User: A tyrosine on one of the target's helices, within hydrogen-bonding reach of a binder arginine, stands out at this site. The target is a bacterial CagY family CD-EC repeat-containing protein, and the binder is a 64-residue minibinder.

Target sequence: LENQALDCLKNAKTEAEKKRCVKDLPKDLQKKVLAKESVRVYLDCVSKAKNEAERKECEKLLTPEARKLLEEAKESVKAYLDCVSQAKTEAEKQECEKLLTPEAKKLLEEEAKKSVRAYLDCVSQAKNEAEKKECEKLLTPEARKLLENQALDCLKNAKTEAEKKRCVKDLPKDLQKKVLAKESVRVYLDCV

Starting binder: SSSSSSSSSEEEIELLIAIAAALAALFGLDPDSFRRILRRLRERAKDGSSVKELFELIKEIFFG

Computed backbone of the complex, before any changes:
């Protein structure tokens, strides 16, 4: 059982002891149990840390699997806190809690992709700026972040001014300004 | 200034929630169970629990 292996790992002091704790488990279960233990050790480390640098050092204790999950969770927490900061009622704040589950994160990523596609289709059919502005209603907060990231990647690879214009032409105007400002900083730092 | 003690506490709370979410994924918790854990954490924080006490609560919930 995983619980017996976790209890064994709590008391293990050497790599040989740790290997003995998990040796009888299937390899998939071994990875899962070791990932759980790495998070426990990480949790103890960060609770004792005095600053951000010490918390960063604690990340070395994580297995690759646990580190990936923690990184994904950090993105969910950022989206959650942005949602809560914009909420005006407790009902709106409770809706933000949906952003924190791993399953909800996957659903939001799929909804974000659909939202981006719907937005771009809307913009491609728009005949004037007023119609393009109405298309912005199709963008979820996660879709706006996805558009921003896609535009930054596009600009990184752009070699001409025409290519750069194409990277940002379909973005909401506030995102255009944000993305171009971030790109200007990146280009400046590359010249140094 | 963005590097005050309050800023440090906000970073710890973000990390606390991220750790709880990562553990929920590892343990295969359903979304409703995870929401209950978050509400419990928020209630304890409202009652004045320190961030350190909240880290210990997460450890107790998942590891006993």
């Amino acid at each position: 059982l995983e619980n017996q292996a976790l209890d064994c790992l709590k008391n293990a002091k050497t790599e040989a002891e740790k290997k003995r704790c998990v040796k009888d488990l299937p390899k998939d279960l071994q990875k899962k149990v070791l990932a759980k233990e790495s998070v426990r050790v990480y949790l103890d480390c960060v609770s004792k840390a005095k600053n951000e640098a010490e918390r960063k050092e604690c990340e070395k204790l994580l297995t690759p699997e646990a580190r990936k999950l923690l990184e994904e969770a950090k993105e969910s927490v950022k989206a959650y806190l942005d949602c809560v900061s914009q909420a005006k009622t407790e009902a709106e704040k409770q809706e933000c809690e949906k952003l924190l589950t791993p399953e909800a994160k996957k659903l939001l990523e799929e909804e974000a992709k659909k939202s981006v596609r719907a937005y771009l289709d809307c913009v491609s059919q728009a005949k004037n700026e007023a119609e393009k502005k109405e298309c912005e209603k199709l963008l979820t907060p996660e879709a706006r972040k996805l558009l921003e990231n896609q535009a930054l990647d596009c600009l990184k690879n752009a070699k001409t001014e025409a290519e750069k214009k194409r990277c940002v032409k379909d973005l909401p105007k506030d995102l255009q300004k944000k993305v171009l400002a971030k790109e200007s900083v990146r280009v400046y730092l590359d010249c140094v | 200034s963005s590097s005050s003690s309050s800023s440090s506490s906000e970073e710890e709370i973000e990390l606390l929630i991220a750790i709880a979410a990562a553990l929920a994924a590892l343990f295969g918790l359903d979304p409703d169970s995870f929401r209950r854990i978050l509400r419990r954490l928020r209630e304890r924080a409202k009652d004045g629990s320190s961030v350190k006490e909240l880290f210990e609560l997460i450890k107790e919930i998942f590891f006993g």

How do they fit together?

Model: That tyrosine is target Tyr80, and it meets Arg42 on the binder's second helix. The binder's first helix lies along a largely hydrophobic surface including target Val39, Leu69, Ala73 and Val77, while its third covers target Leu43. All structures and binding outcomes here are computed rather than measured.

User: What does A18F/P31I/F34Y do? In the first helix, binder Ala18 touches target Ala73 and Lys74. In the second, Pro31 touches target Thr101, and Phe34 meets target Leu100 and Thr101.

Model: It is predicted to impair binding, so the starting design stays. No reliable bound arrangement emerges. Phenylalanine may be too bulky for the alanine's place, but the three effects cannot be separated.

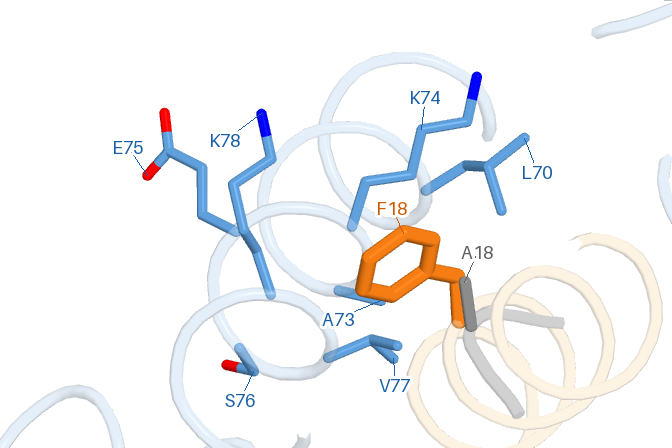
A18F is overlaid on the earlier design's pose, with the old side chain gray, the new one orange, and target residues including Ala73, Lys74 and Val77 blue. Only one of the repeated predictions is pictured each time, with dashes for its possible hydrogen bonds; the text goes by what most predictions agree on, which may be fewer bonds.

User: What about A25K, where the first-helix alanine rests against target Leu69?

Model: Predicted binding is stronger, making this the best design so far. The lysine keeps that contact and adds a salt bridge to target Glu72. It probably suits this spot because its hydrocarbon stem can lie against leucine while its charged tip reaches the acid.

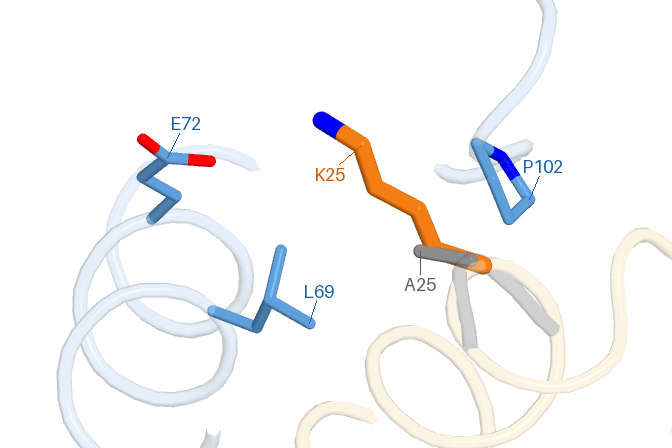
A25K is shown with target Leu69, Glu72 and Pro102.

User: And S1N/L38I? Binder Ser1, in a loop, has no consistent partner, and second-helix Leu38 touches target Leu100.

Model: This variant is expected to be a stronger binder, and both substitutions carry forward. Binder Asn1 still has no lasting contact, whereas Ile38 reaches target Tyr80 as well as Leu100. Isoleucine's different branching plausibly fits between them better, though it is not tested alone.

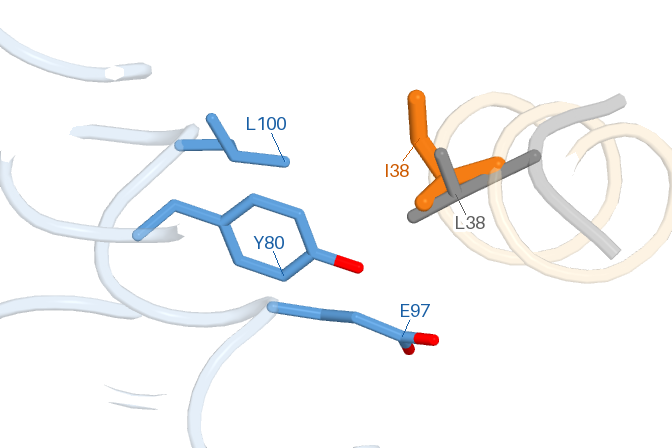
L38I is shown with target Tyr80, Glu97 and Leu100.

User: How does I17K/R35L fare? First-helix Ile17 lies against target Val77, and second-helix Arg35 against target Glu97.

Model: Predicted binding is far weaker, and the pair is dropped. The binder cannot be placed with confidence. A charge pressed against valine is a likely cost, although the arginine is lost at the same time.

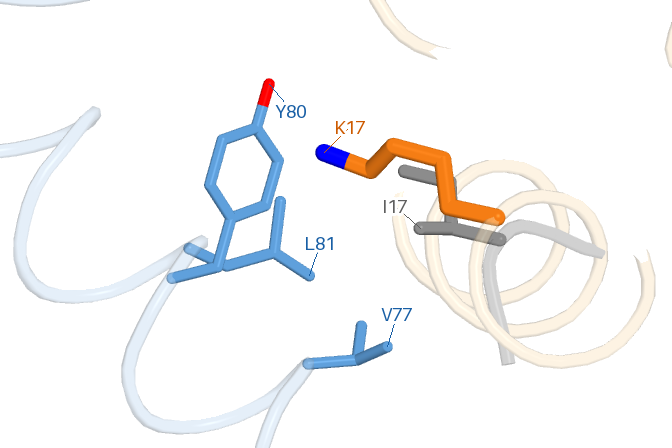
I17K is overlaid on the earlier pose beside target Val77, Tyr80 and Leu81.

User: What happens with L26F/I58F? First-helix Leu26 contacts target Ala35, Lys36 and Leu69, while third-helix Ile58 only grazes target Leu43.

Model: The pair is predicted to impair binding greatly and is not kept. There is no dependable complex to inspect. Either rigid ring might crowd a space that accommodates an aliphatic side chain.

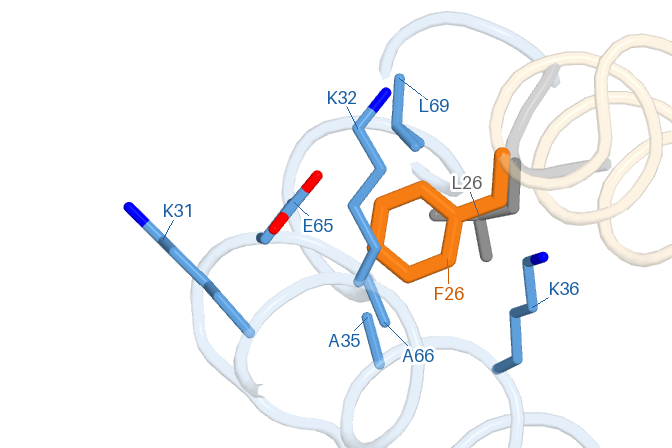
L26F is overlaid on the earlier pose near target Ala35, Lys36 and Leu69.

User: What about R42I? That binder arginine hydrogen-bonds to target Tyr80 and forms salt bridges with target Glu90 and Glu97.

Model: The variant is expected to be a weaker binder, so arginine stays. Isoleucine still touches the tyrosine but can make none of those polar interactions. Their loss probably outweighs a new contact between binder Ile58 and target Leu43.

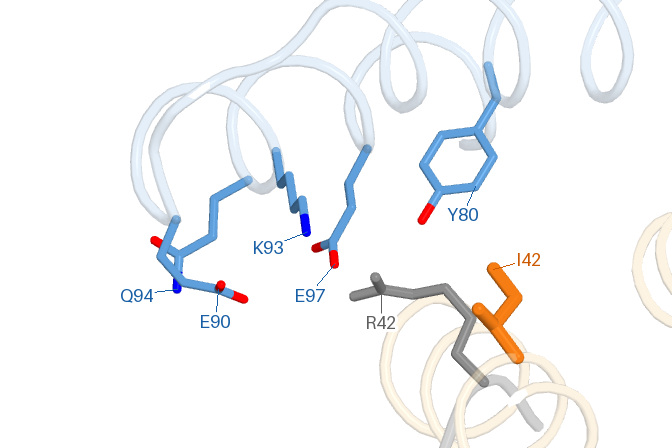
R42I is shown with target Tyr80, Glu90 and Glu97.

User: And A21V/F55V? First-helix Ala21 hardly reaches target Ala73, and third-helix Phe55 covers target Leu43, Val46 and Ser47.

Model: Together they are predicted to improve binding, and both join the best design so far. Binder Val21 now sits against target Ala73, while Val55 keeps target Leu43 and Ser47 but gives up Val46. Binder Ile58 gains target Leu43, and binder Arg42 loses its salt bridge to target Glu97. Filling a small gap at position 21 may help, as may a resettling of the third helix, but neither substitution is isolated.

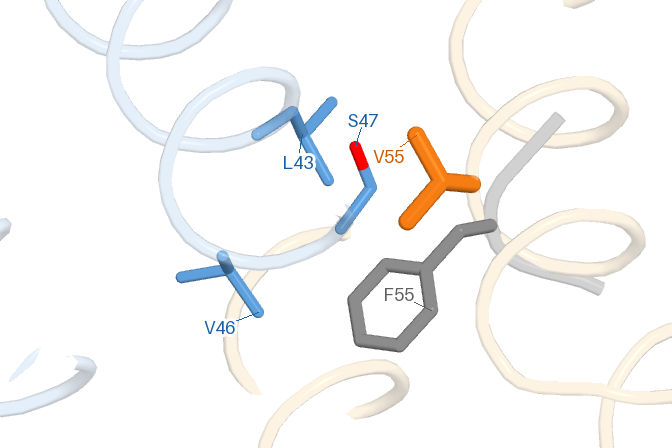
F55V is shown with target Leu43, Val46 and Ser47.

User: What does A22L do? This first-helix alanine touches target Leu69.

Model: Predicted binding is about the same, so the variant is set aside. Leucine reaches target Val39, Ala66, Leu69 and Leu70. There appears to be room for it, but the contacts do not explain why the extra packing brings no gain.

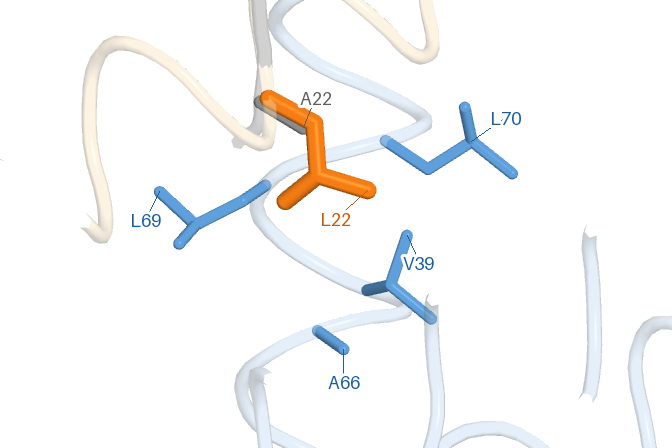
A22L is shown with target Val39, Ala66, Leu69 and Leu70.

User: What about E12A/A22V? First-helix Glu12 lies against target Arg55 and forms a salt bridge with it, and binder Ala22 touches target Leu69.

Model: Little change in binding is predicted, and neither is kept. Binder Ala12 scarcely reaches the arginine, Val22 meets target Leu69 and Leu70, and binder Lys25 picks up target Pro102. The salt bridge may be dispensable, or the added packing may offset its loss.

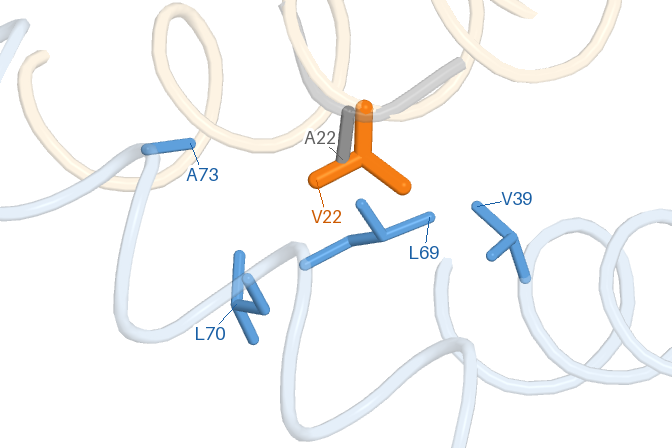
A22V is shown with target Val39, Leu69, Leu70 and Ala73.

User: And A18L alone? Binder Ala18 currently sits against target Ala73, Lys74 and Val77.

Model: It is predicted to impair binding, so alanine remains. Leucine keeps those partners and adds target Leu70, which binder Ala22 now also touches, and binder Lys46 pairs with target Glu90. These gains do not account for the result. One inference, consistent with the phenylalanine variant, is that the helices approach too closely here to take a large side chain comfortably.

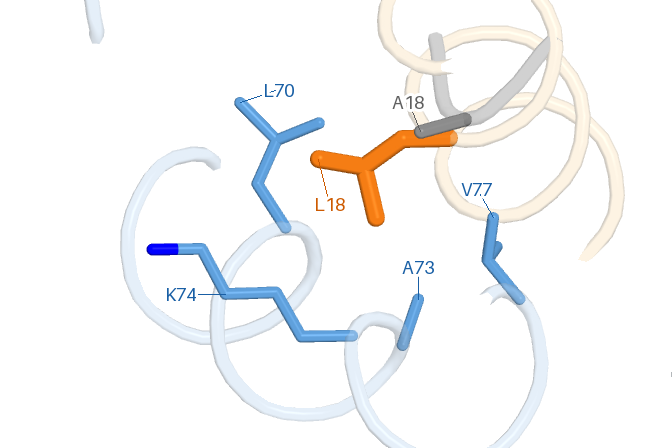
A18L is shown with target Leu70, Ala73, Lys74 and Val77.

User: How does L23K fare, given that this first-helix leucine contacts target Val39?

Model: The variant is expected to be a much weaker binder and is discarded. Its placement on the target is uncertain. Lysine probably pays heavily for shedding water beside a valine that offers its charge no partner.

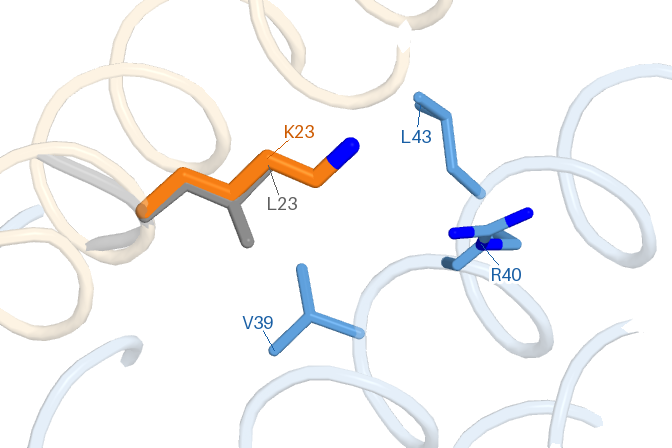
L23K is shown with target Val39, Arg40 and Leu43.

User: What about E14D/A18K? First-helix Glu14 leans on target Lys78 and Leu81, and binder Ala18 on target Ala73, Lys74 and Val77.

Model: Predicted binding is far weaker, so both are left behind. No trustworthy complex results. A long, positive side chain beside target Lys74 fits the suspected crowding at position 18 and could add repulsion, though the shorter acid at 14 may also contribute.

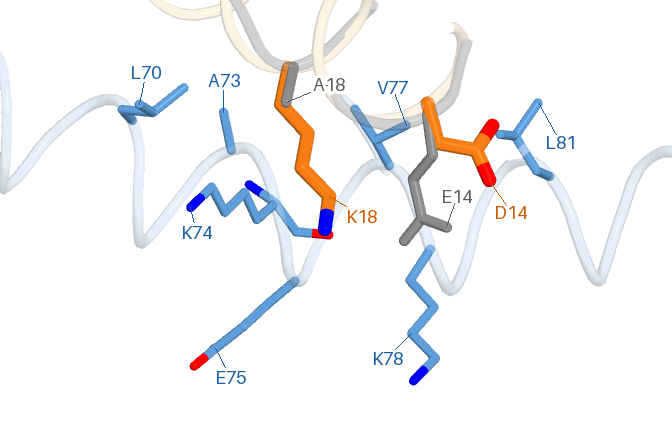
E14D/A18K is overlaid on the earlier pose near target Ala73, Lys74, Val77, Lys78 and Leu81.

User: And I17M/L26V? Binder Ile17 touches target Val77, and binder Leu26 touches target Ala35, Lys36 and Leu69.

Model: This pair is predicted to impair binding severely and is dropped. The methionine spreads over target Val77, Tyr80 and Leu81, and binder Val21 also gains target Val77. The valine at 26, however, meets target Lys32 and Lys36, losing Ala35 and Leu69, while binder Phe27 loses target Leu6. Poorer hydrophobic packing at that end of the helix is a plausible cause, but methionine may share the blame.

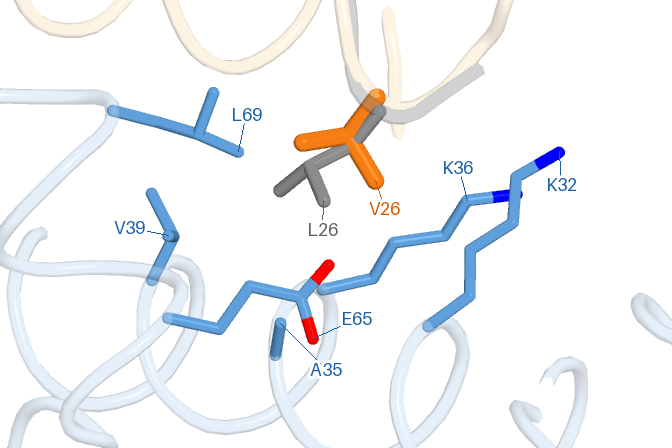
L26V is shown with target Lys32, Ala35, Lys36 and Leu69.

User: What does A22L/R35L/V51F do? Binder Ala22 contacts target Leu69, binder Arg35 contacts target Glu97, and third-helix Val51 has no regular partner.

Model: Stronger binding is predicted, and all three enter the best design so far. Binder Leu22 nestles among target Val39, Ala66, Leu69 and Leu70. Binder Leu35 spans target Glu97, Ala104 and Leu108, and binder Phe51 reaches target Val46. Elsewhere, binder Pro31 gains target Leu107, and binder Asp32 comes near the similarly charged target Glu111.

Since A22L alone makes little difference, the gain probably needs the hydrophobic contacts at 35 or 51, or the combination. R35L's presence here also points to lysine as the likelier problem in I17K/R35L.

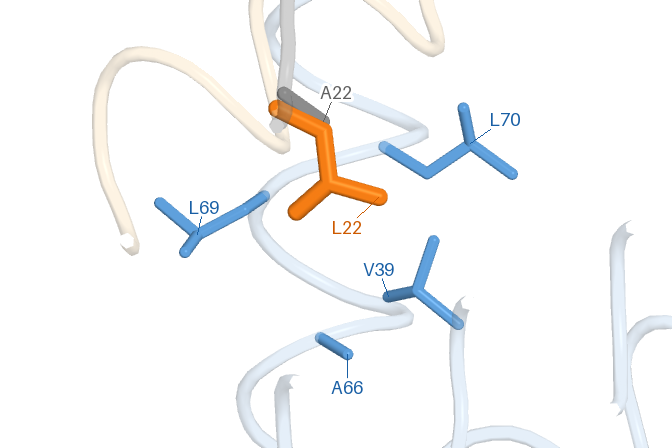
A22L is shown in this variant among target Val39, Ala66, Leu69 and Leu70.

User: What about L15E/P31L? First-helix Leu15 just brushes target Tyr42, Arg55 and Lys74, and binder Pro31 now rests on target Glu103 and Leu107.

Model: The variant is expected to be a weaker binder and is not kept. The glutamate hydrogen-bonds to target Tyr42 but sits near target Glu59. Binder Leu31 contacts target Ala104 and Leu107, while binder Leu35 loses target Ala104 and Leu108. Repulsion between the acids, the lost packing, or both could outweigh the hydrogen bond.

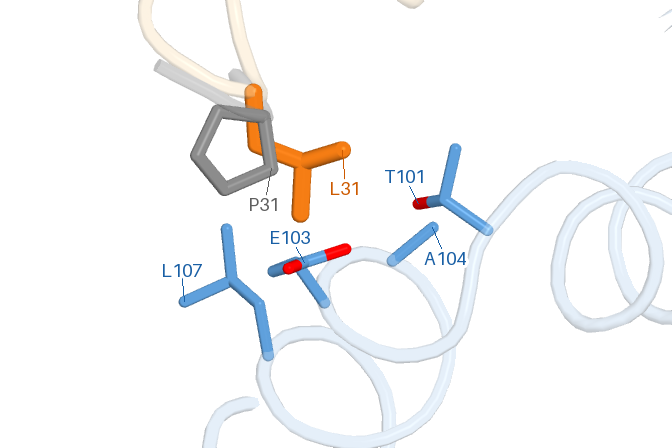
P31L is shown with target Thr101, Glu103, Ala104 and Leu107.

User: And D32Y/R39H/K59Q? In the second helix, Asp32 lies near target Glu111, and Arg39 forms a salt bridge with target Glu97. Third-helix Lys59 touches target Leu43 and pairs with target Asp44.

Model: Predicted binding is essentially unchanged, so none carries forward. The tyrosine contacts target Leu107, the histidine touches and hydrogen-bonds to target Glu97, and the glutamine keeps only target Leu43. Binder Leu35 loses target Leu108. Relief of the repulsion may balance the lost salt bridges.

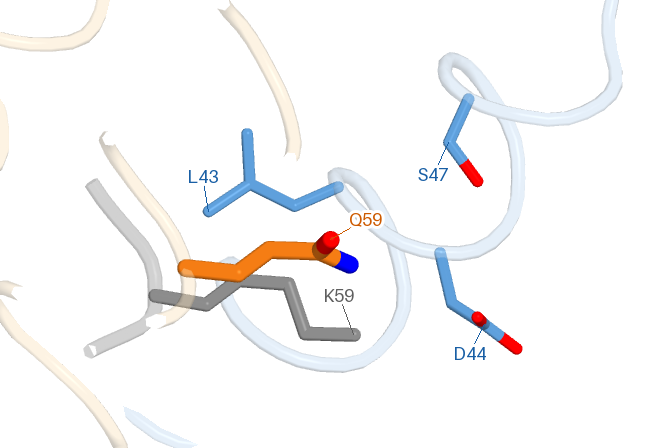
K59Q is shown with target Leu43, Asp44 and Ser47.

User: How does I17L/P31L fare? Binder Ile17 meets target Val77, and binder Pro31 meets target Glu103 and Leu107.

Model: It is expected to bind about equally well, and the best design so far stands. Binder Leu17 touches target Val77 and Leu81, and binder Leu31 shifts to target Leu108. Binder Asp32 moves away from target Glu111, but binder Leu35 loses target Ala104. This looks like an even exchange of contacts.

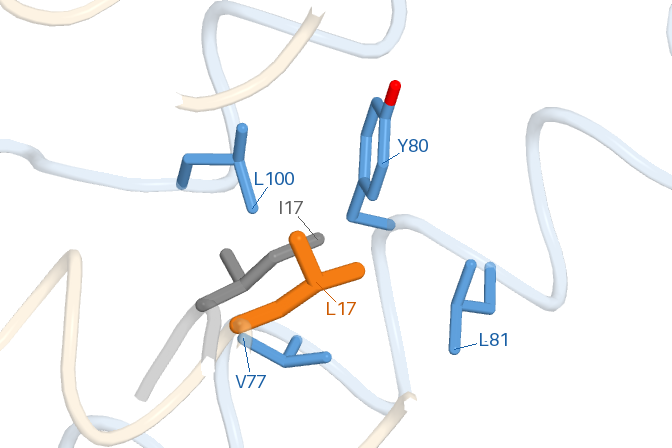
I17L is shown with target Val77, Tyr80, Leu81 and Leu100.

User: Which design is best overall, and what does this target want?

Model: The best carries S1N/A21V/A22L/A25K/R35L/L38I/V51F/F55V, and its predicted binding is far stronger than the starting design's, with a confidently modelled interface.

Final binder: NSSSSSSSSEEEIELLIAIAVLLAKLFGLDPDSFLRIIRRLRERAKDGSSFKELVELIKEIFFG

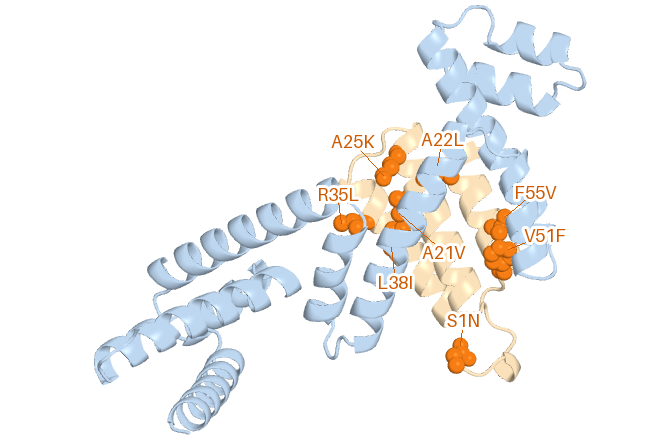
The whole final complex is shown with the target pale blue, the binder pale orange, and side chains that differ from the start as orange spheres.

The predictions favor a first helix with a carefully sized hydrophobic face. That means isoleucine or leucine at binder position 17 against target Val77, a small alanine at 18 and valine at 21 against target Ala73, leucine at 23 against target Val39, and leucine at 26 between target Ala35 and Leu69. Position 22 accepts alanine, valine or leucine. Lysine is favored at 25, although its salt bridge to target Glu72 does not persist in the final model.

On the second helix, they favor arginine at 42 to hydrogen-bond with target Tyr80, with Phe34 and Ile38 covering target Leu100 and binder Leu35 reaching target Ala104 and Leu108. On the third, binder Phe51 covers target Val46, while binder Val55, Lys59 and Phe63 gather around target Leu43. Support for the substitutions at 21, 35, 38, 51 and 55 comes only from combinations, and position 63 is never varied.

The predictions argue against bulk at 18, lysine at 23 and probably at 17, and replacing the arginine at 42 with isoleucine. Less certainly, they disfavor resizing the leucine at 26 or placing an acid at 15 near target Glu59. Throughout, they favor side chains that match the local space and polarity over those that simply add contacts.